# Side-chain changes in a minibinder against PhnG

The target was the bacterial protein PhnG, a subunit of alpha-D-ribose 1-methylphosphonate 5-triphosphate synthase.

Target sequence: MTGARDSDTLSTLARAEAARIKEFAETLLAALPGVTVLHSRTGLVMVPMRDTAGGTSFHLGEVLVSEAHVRRDGVEGYGMRRGRDLEAAMAMALVDLALASGVEAARCRAFCDDEAARQAACDRDTLRRVEATRIDMETF

Starting minibinder, 74 residues: HHERNLYVPRREVRDADGSIGTEIFVIDDDDDMTFIYVAAKDKYTEKFKDGKLIVTVIVDGKYVIHIFNAEVPN

Predicted structure:
Amino acid sequence: MTGARDSDTLSTLARAEAARIKEFAETLLAALPGVTVLHSRTGLVMVPMRDTAGGTSFHLGEVLVSEAHVRRDGVEGYGMRRGRDLEAAMAMALVDLALASGVEAARCRAFCDDEAARQAACDRDTLRRVEATRIDMETF
Amino acid sequence: HHERNLYVPRREVRDADGSIGTEIFVIDDDDDMTFIYVAAKDKYTEKFKDGKLIVTVIVDGKYVIHIFNAEVPN
């Protein structure tokens, strides 16, 4: 079965409510025997800041993330979410793995669609903006 | 008062066919996260232009374009 990752799905999983994605991922576990955890850790991702006040830069650009990297039958799943909730990042990695593996595909799609609808409603209410980054060549 | 940028980390992940795809994370100042997935057979480019980060993924000869603001209001 060919897995299907796409950008919208991954973004939805990263923003999914932690309790919801953890509960959903638990329902997938029986269908994912033999998962190996490659990484489960917190870390700081540095977001560069331009000092508009002059003088020495001061730093507000560190974002705490949790990440999880898993493997099953040679297929990998990965989750990265803001905060220190390692279980939510693992849940994201497991859903990503299931999608890539074609495991429980209909249920995974339904969960993602439901979360995307919730996020779209929230975005309209908060007037959320898509923020941008510097290009990789200049940032790395 | 501060202009902010996002960090754009990348992680390689193995797909079911044994190929290695790339997950690109775009994490903004307001703690939103956006993911861009690029399969091993596809290509992508990143370009900063007119205050925007433009990530173009080329899938089967077609362009999928992601645009992010590179500026934060003062």

The site on PhnG included an N-terminal loop and helix (Arg5 to Arg15), a sheet bearing Val45, Glu67, Tyr78, Met80 and Arg82, and a loop around Met49. All structures were computed, and effects on binding were predicted from those modelled interfaces rather than measured. Each trial added mutations to the best design so far, called the reference, and was compared with it.

## The binder's strands and loops

Trial 1 introduced F68V+N69V into the binder's sixth strand. The starting design could not be placed reliably on PhnG, so its contacts were unknown. With these mutations, binding was expected to decrease relative to the reference. The variant's placement was also uncertain, leaving no structural explanation.

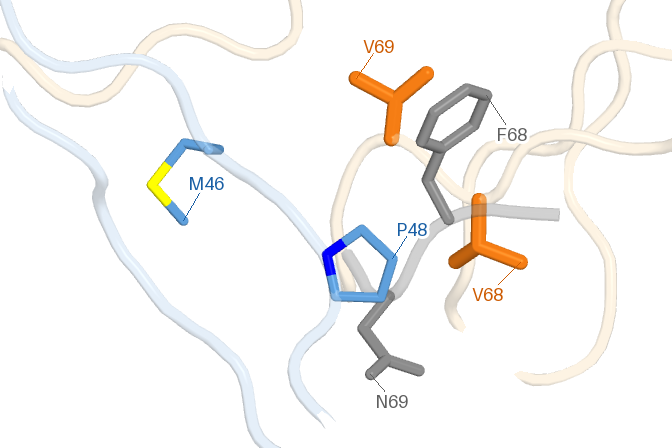
F68V+N69V near target Met46 and Pro48, with the old binder laid onto the new pose, old side chains gray, new ones orange and target residues blue. These views use one predicted model apiece and draw its polar contacts as dashes; the text goes by what most predictions agree on, which may be fewer bonds.

Trial 2, R14W+E71D, exchanged a positive charge on the binder's first strand for an aromatic group and shortened an acidic loop residue. Predicted affinity stood below that of the reference. No dependable pose emerged to show why.

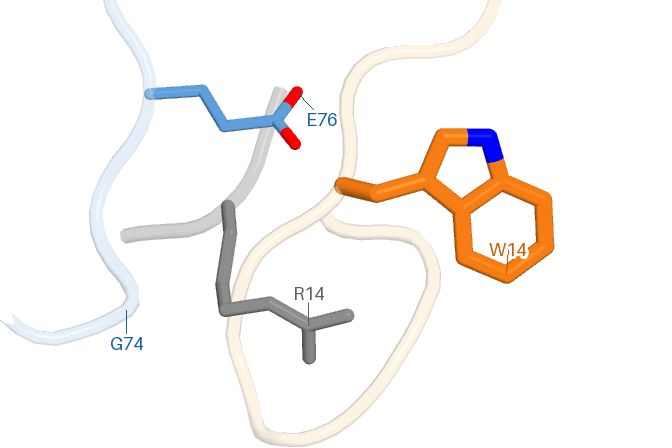
R14W with target Gly74 and Glu76.

Trial 3, N5V+D31E, made a binder loop residue nonpolar and lengthened an acid on the third strand. Per the model, the pair probably did not alter affinity appreciably. The binding geometry remained unresolved.

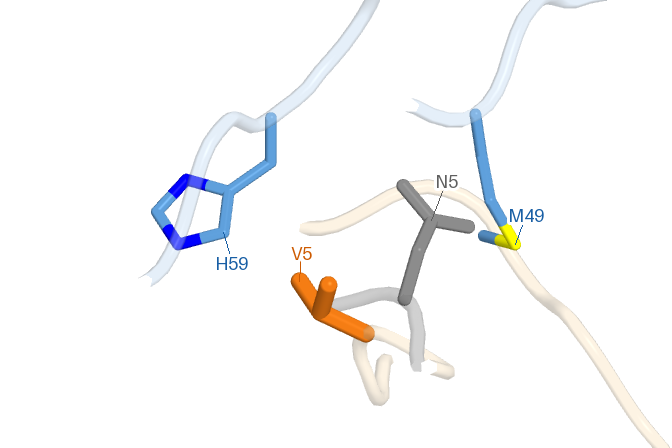
N5V near target Met49 and His59, with the old binder laid onto the new pose.

Trial 4, L6E+E23N, added a negative charge to the binder's first strand and removed one from its second. Binding was expected to weaken, so the starting design remained the reference. Again there were no trustworthy contacts to interpret.

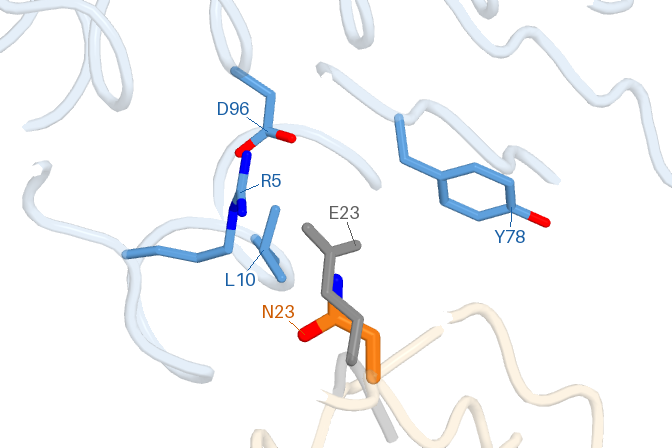
E23N with target Arg5, Leu10, Tyr78 and Asp96.

Trial 5, D32N+Y63P, neutralized an acid on the binder's third strand and put proline into the sixth. Predicted affinity stood far above that of the reference, and both mutations were carried forward. The binder now had a well-defined pose, in which Asn32 grazed target Arg15 and Pro63 made no lasting contact. So little contact did not explain the gain, which may have come through the binder's own conformation.

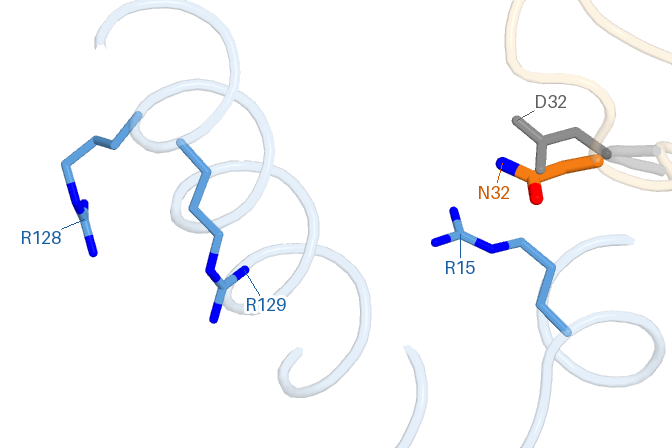
D32N with target Arg15, Arg128 and Arg129.

## The target's sheet and N-terminal helix

Trial 6 tested Y7F+R11Y. Binder Tyr7 had rested against target Met46, while binder Arg11 lay on target Tyr78 and formed a salt bridge with Glu67, despite the nearby positive charge of target Arg41. Per the model, the pair probably lowered affinity sharply. The variant could no longer be placed reliably. Losing the salt bridge was a plausible cause, although the missing hydroxyl at binder position 7 could also have mattered.

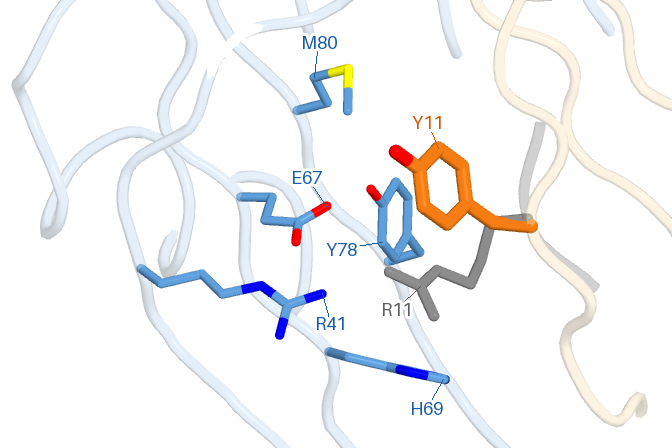
R11Y among target Arg41, Glu67, His69, Tyr78 and Met80.

Trial 7 made E23V+F35N. Binder Glu23 had formed a salt bridge with target Arg5 and touched Leu10, close to the like-charged Asp96. Binder Phe35 had nestled among target Leu10, Ala14, Met80 and Met92. Binding was expected to decrease relative to the reference. The pose shifted, and both new residues touched target Leu10, with binder Asn35 keeping a backbone hydrogen bond to target Ser11. A small amide probably suited this hydrophobic patch poorly, though the salt bridge was lost too.

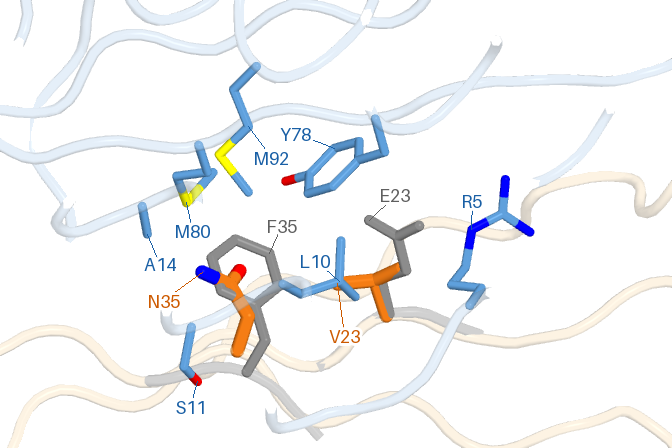
E23V+F35N with target Arg5, Leu10, Ser11, Ala14, Tyr78, Met80 and Met92.

Trial 8, E23L+E71Y, changed binder Glu23 together with Glu71, which had lain against target Arg50 and Asp51 and hydrogen-bonded to the latter's backbone. Predicted affinity stood above that of the reference, and the variant took its place. Binder Leu23 now met target Tyr78, as did binder Phe35, while binder Tyr71 met target Met49. Added nonpolar contact and removal of the acid near target Asp96 may have outweighed the lost polar interactions.

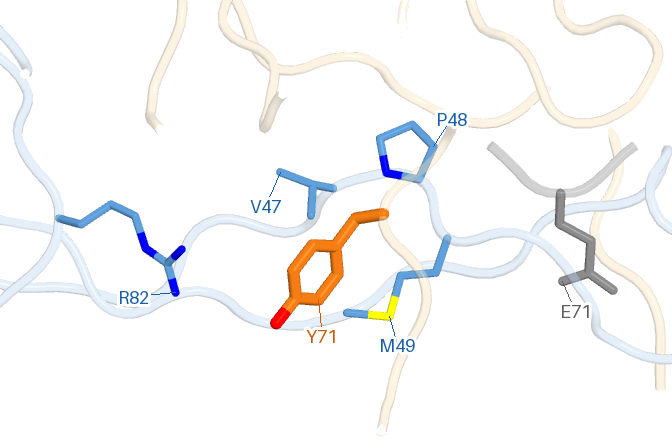
E71Y near target Val47, Pro48, Met49 and Arg82, with the old binder laid onto the new pose.

## The Met49 loop and the edges of the site

Trial 9 tried D15N+Y71E. Binder Asp15 had formed a salt bridge with target Arg5, and binder Tyr71 had leaned on target Met49. Per the model, affinity probably changed little, and the reference was kept. Binder Asn15 still hydrogen-bonded to target Arg5, whereas binder Glu71 found no regular partner. This hinted that Leu23 had contributed more than Tyr71 in trial 8, although neither was tested alone.

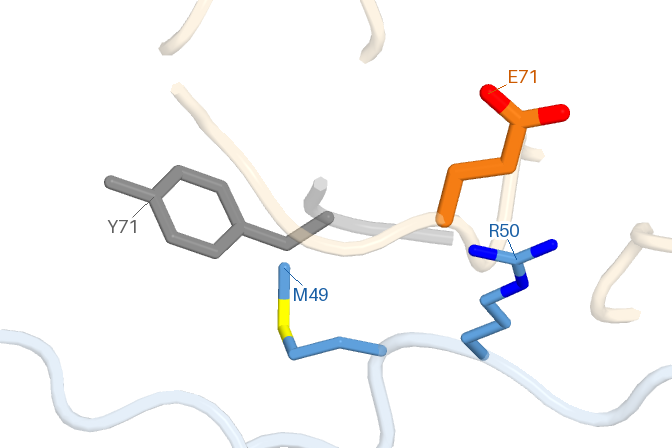
Y71E near target Met49 and Arg50, with the old binder laid onto the new pose.

Trial 10 made I36H+A70V. Binder Ile36 had only brushed target Ser7, and binder Ala70 had contacted target Met49. Binding was expected to stay about level with the reference. Binder His36 remained peripheral, and Val70 met target Met46 in a shifted pose. New backbone hydrogen bonds to the target's Met49 loop may have offset packing lost by binder Leu6 and Pro9.

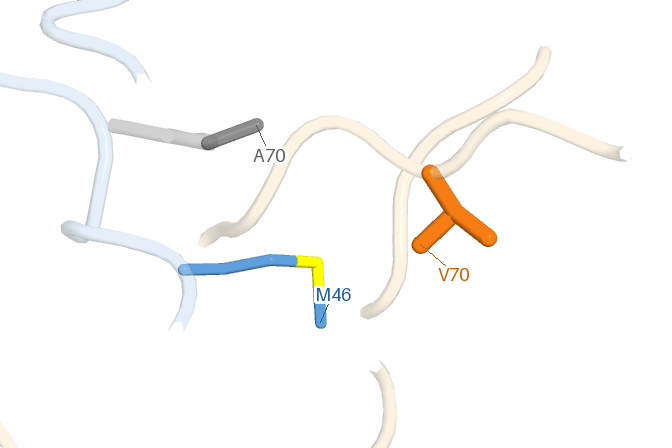
A70V beside target Met46, with the old binder laid onto the new pose.

Trial 11, N32D+K41R, restored the acid at binder position 32, where asparagine lay against target Arg15, and replaced a loop lysine that had no stable contact. Predicted affinity stood below that of the reference. The pose moved, but binder Asp32 still touched target Arg15 and binder Arg41 stayed unengaged. Together with trial 5, this suggested a preference for Asn32. The contacts did not explain it, since an acid beside arginine would ordinarily look favorable.

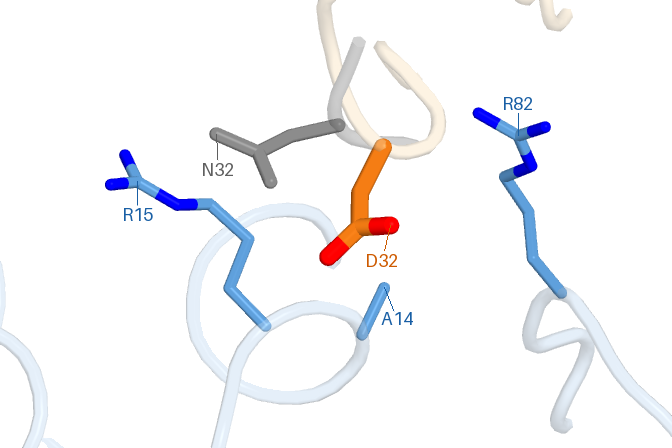
N32D with target Ala14, Arg15 and Arg82.

Trial 12 tested D17L+F48I. Binder Asp17 had no consistent target partner, while binder Phe48 had pressed against target Pro48 and Phe58. Per the model, the pair probably lowered affinity greatly. No reliable pose remained. Isoleucine may have been a poor substitute for the broad aromatic ring, or leucine may have disturbed the binder loop that held Asp17.

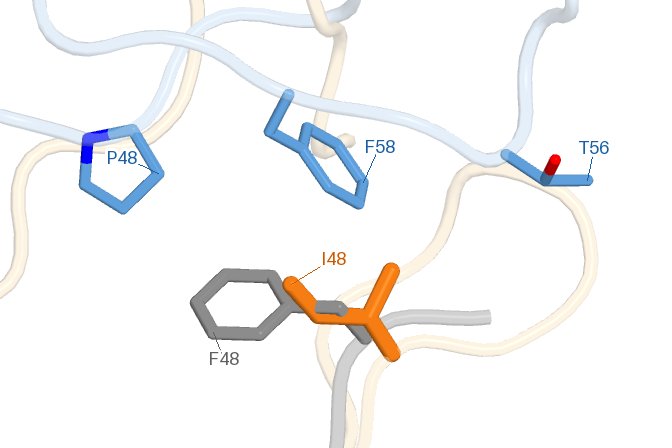
F48I near target Pro48, Thr56 and Phe58, with the variant laid onto the earlier design's pose.

## The helix–sheet junction and its surroundings

Trial 13 introduced P9V+F35V. Binder Pro9 had touched target Val45 and Val47, and binder Phe35 had spanned target Leu10, Ala14, Tyr78, Met80 and Met92. Binding was expected to increase, and this variant became the reference. Binder Val9 contacted target Val45 and Met80, while binder Val35 sat against target Leu10 and Ser11, retaining the backbone hydrogen bond. In the shifted pose, binder Tyr7 gained packing along target Val45, Met46 and Val47. Valine suits a strand better than proline and is smaller than phenylalanine, so the pair may have let the binder settle more favorably.

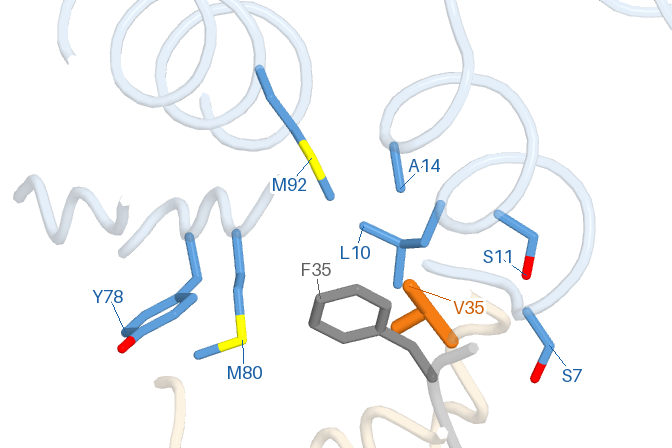
F35V among target Ser7, Leu10, Ser11, Ala14, Tyr78, Met80 and Met92.

Trial 14 made Y37D+N74D. Binder Tyr37 had lain against target Arg5 and Asp6, with a backbone hydrogen bond to Ser7, while the binder's terminal Asn74 had no regular contact. Predicted affinity stood about level with that of the reference, which was retained. Binder Asp37 kept the hydrogen bond and the contact with target Arg5, and binder Asp74 skimmed target Val130. The ring seemed dispensable, perhaps because the backbone supplied much of this interaction.

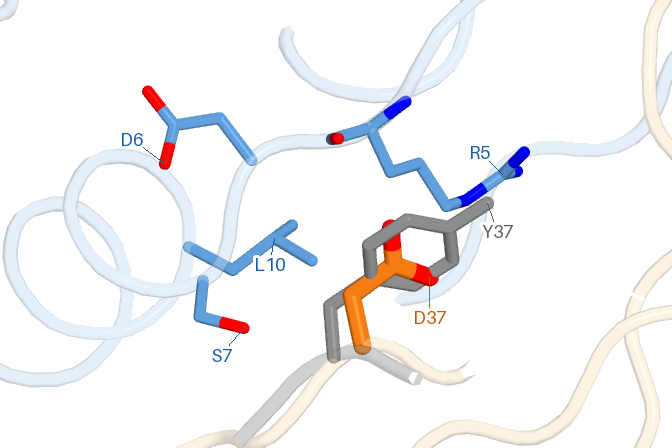
Y37D with target Arg5, Asp6, Ser7 and Leu10.

Trial 15 tried E12M+I67V. Binder Glu12 had been at the fringe of target His69 and Glu76, and binder Ile67 had rested on target Phe140. Per the model, affinity was probably much the same. Binder Met12 stayed equally marginal, while Val67 left target Phe140 and just reached Thr133. Neither original side chain appeared essential.

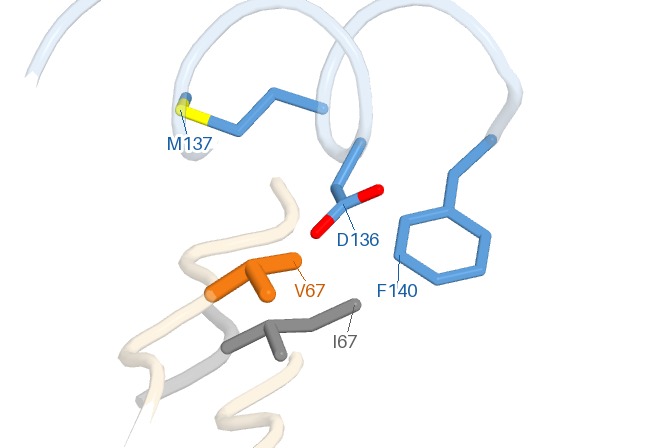
I67V with target Asp136, Met137 and Phe140.

Trial 16 tested L6D+A16Y. Binder Leu6 had lightly touched target Met49, and binder Ala16 had brushed target Val75 and Ala100. Binding was expected to decrease relative to the reference. Binder Asp6 grazed target Met46 and binder Tyr16 reached target Thr2, but the pose shifted. Binder Tyr7 lost its packing against target Val45 and Gly61 and its hydrogen bond to the Glu62 backbone, which may have cost more than the new contacts supplied.

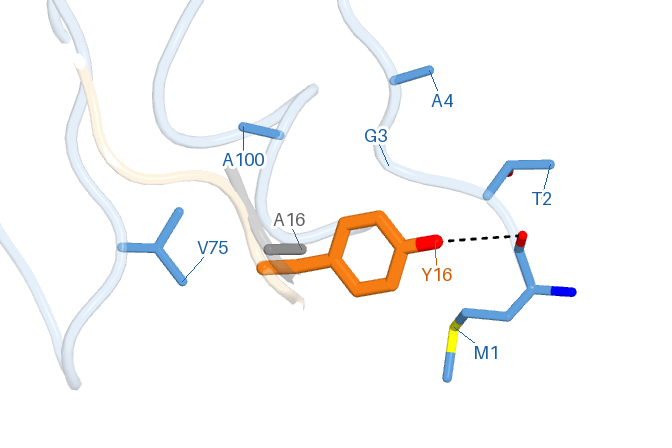
A16Y with target Met1 to Ala4, Val75 and Ala100.

Trial 17, L6V+I27Y, changed the lightly engaged binder Leu6 alongside Ile27, which had contacted target Val63. Predicted affinity stood below that of the reference. Binder Tyr27 extended to target Arg82 as well as Val63, and binder Val6 skimmed target Val47. Binder Tyr7, however, lost target Val45 and Met46. As in trial 16, the penalty may have arisen at this unchanged neighbor.

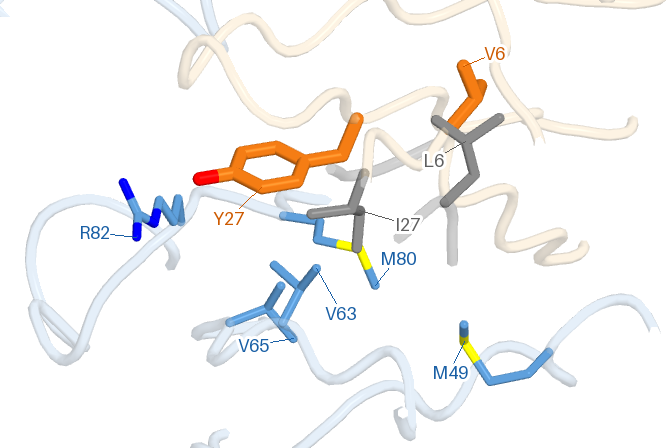
L6V+I27Y with target Met49, Val63, Val65, Met80 and Arg82.

Trial 18, A16S+P73D, altered two binder loop residues: Ala16, at the edge of target Val75 and Ala100, and Pro73, which lacked a stable contact. Per the model, the pair probably left affinity about unchanged. Binder Ser16 added only glancing contacts with target Thr2 and Gly3, and binder Asp73 stayed unengaged. Both were probably exposed enough to accept polar groups.

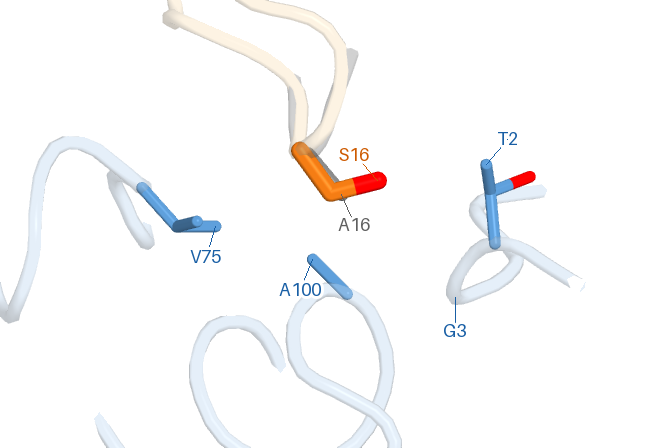
A16S with target Thr2, Gly3, Val75 and Ala100.

Trial 19 made V35Q+Y37Q. Binder Val35 had contacted target Leu10 and Ser11, and binder Tyr37 had contacted target Arg5 and Asp6. Binding was expected to fall far below that of the reference. Both glutamines kept backbone hydrogen bonds, and they still touched target Leu10 and Arg5, respectively. Because position 37 had tolerated aspartate with similar contact changes, the likelier cause was polar Gln35 beside a hydrophobic patch, where shedding water is costly.

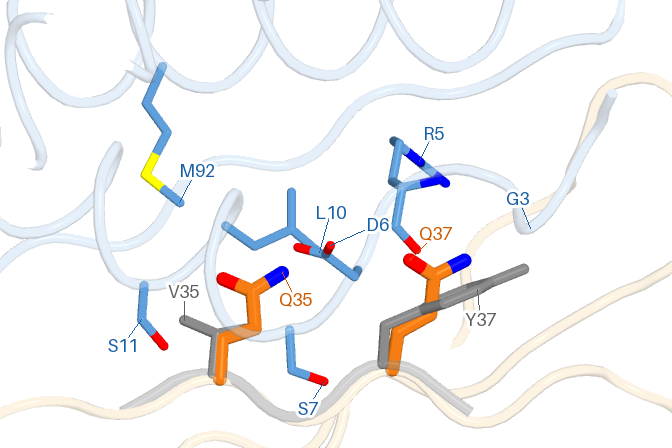
V35Q+Y37Q with target Gly3, Arg5, Asp6, Ser7, Leu10, Ser11 and Met92.

## The whole interface

The best design was the trial 13 variant, carrying P9V+E23L+D32N+F35V+Y63P+E71Y. It had a confidently modelled interface and was predicted to bind far better than the starting design.

Final sequence: HHERNLYVVRREVRDADGSIGTLIFVIDDDDNMTVIYVAAKDKYTEKFKDGKLIVTVIVDGKPVIHIFNAYVPN

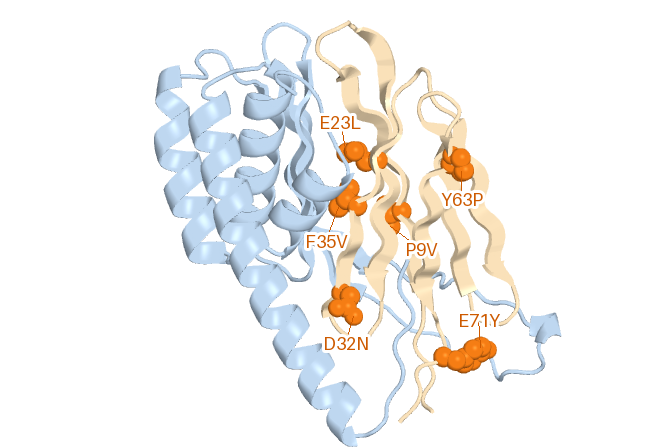
The final complex, with PhnG pale blue, the binder pale orange and side chains that differ from the start shown as orange spheres.

The predictions favored a binder whose first three strands covered PhnG's sheet and helix with nonpolar side chains. Binder Val9, Leu23, Phe25, Ile27 and Met33 together covered target Val45, Val63, Tyr78 and Met80, while the compact binder Val35 met target Leu10. Binder Tyr7 combined aromatic packing with a hydrogen bond to the backbone of target Glu62, and binder Phe48 presented a ring to the target's Met49 loop. Complementary charges bordered this surface: binder Arg11 paired with target Glu67, binder Asp31 with target Arg82, and binder Asp15, where asparagine was tolerated, with target Arg5.

Because mutations came in pairs, preferences at single positions remained inferences. On the binder, the predictions disfavored polar amides at position 35, aspartate in place of Asn32, and variants that replaced Leu6, Arg11 or Phe48, or altered Tyr7 or loosened its packing. They allowed more freedom at binder positions 12, 36, 73 and 74, which had little contact with PhnG.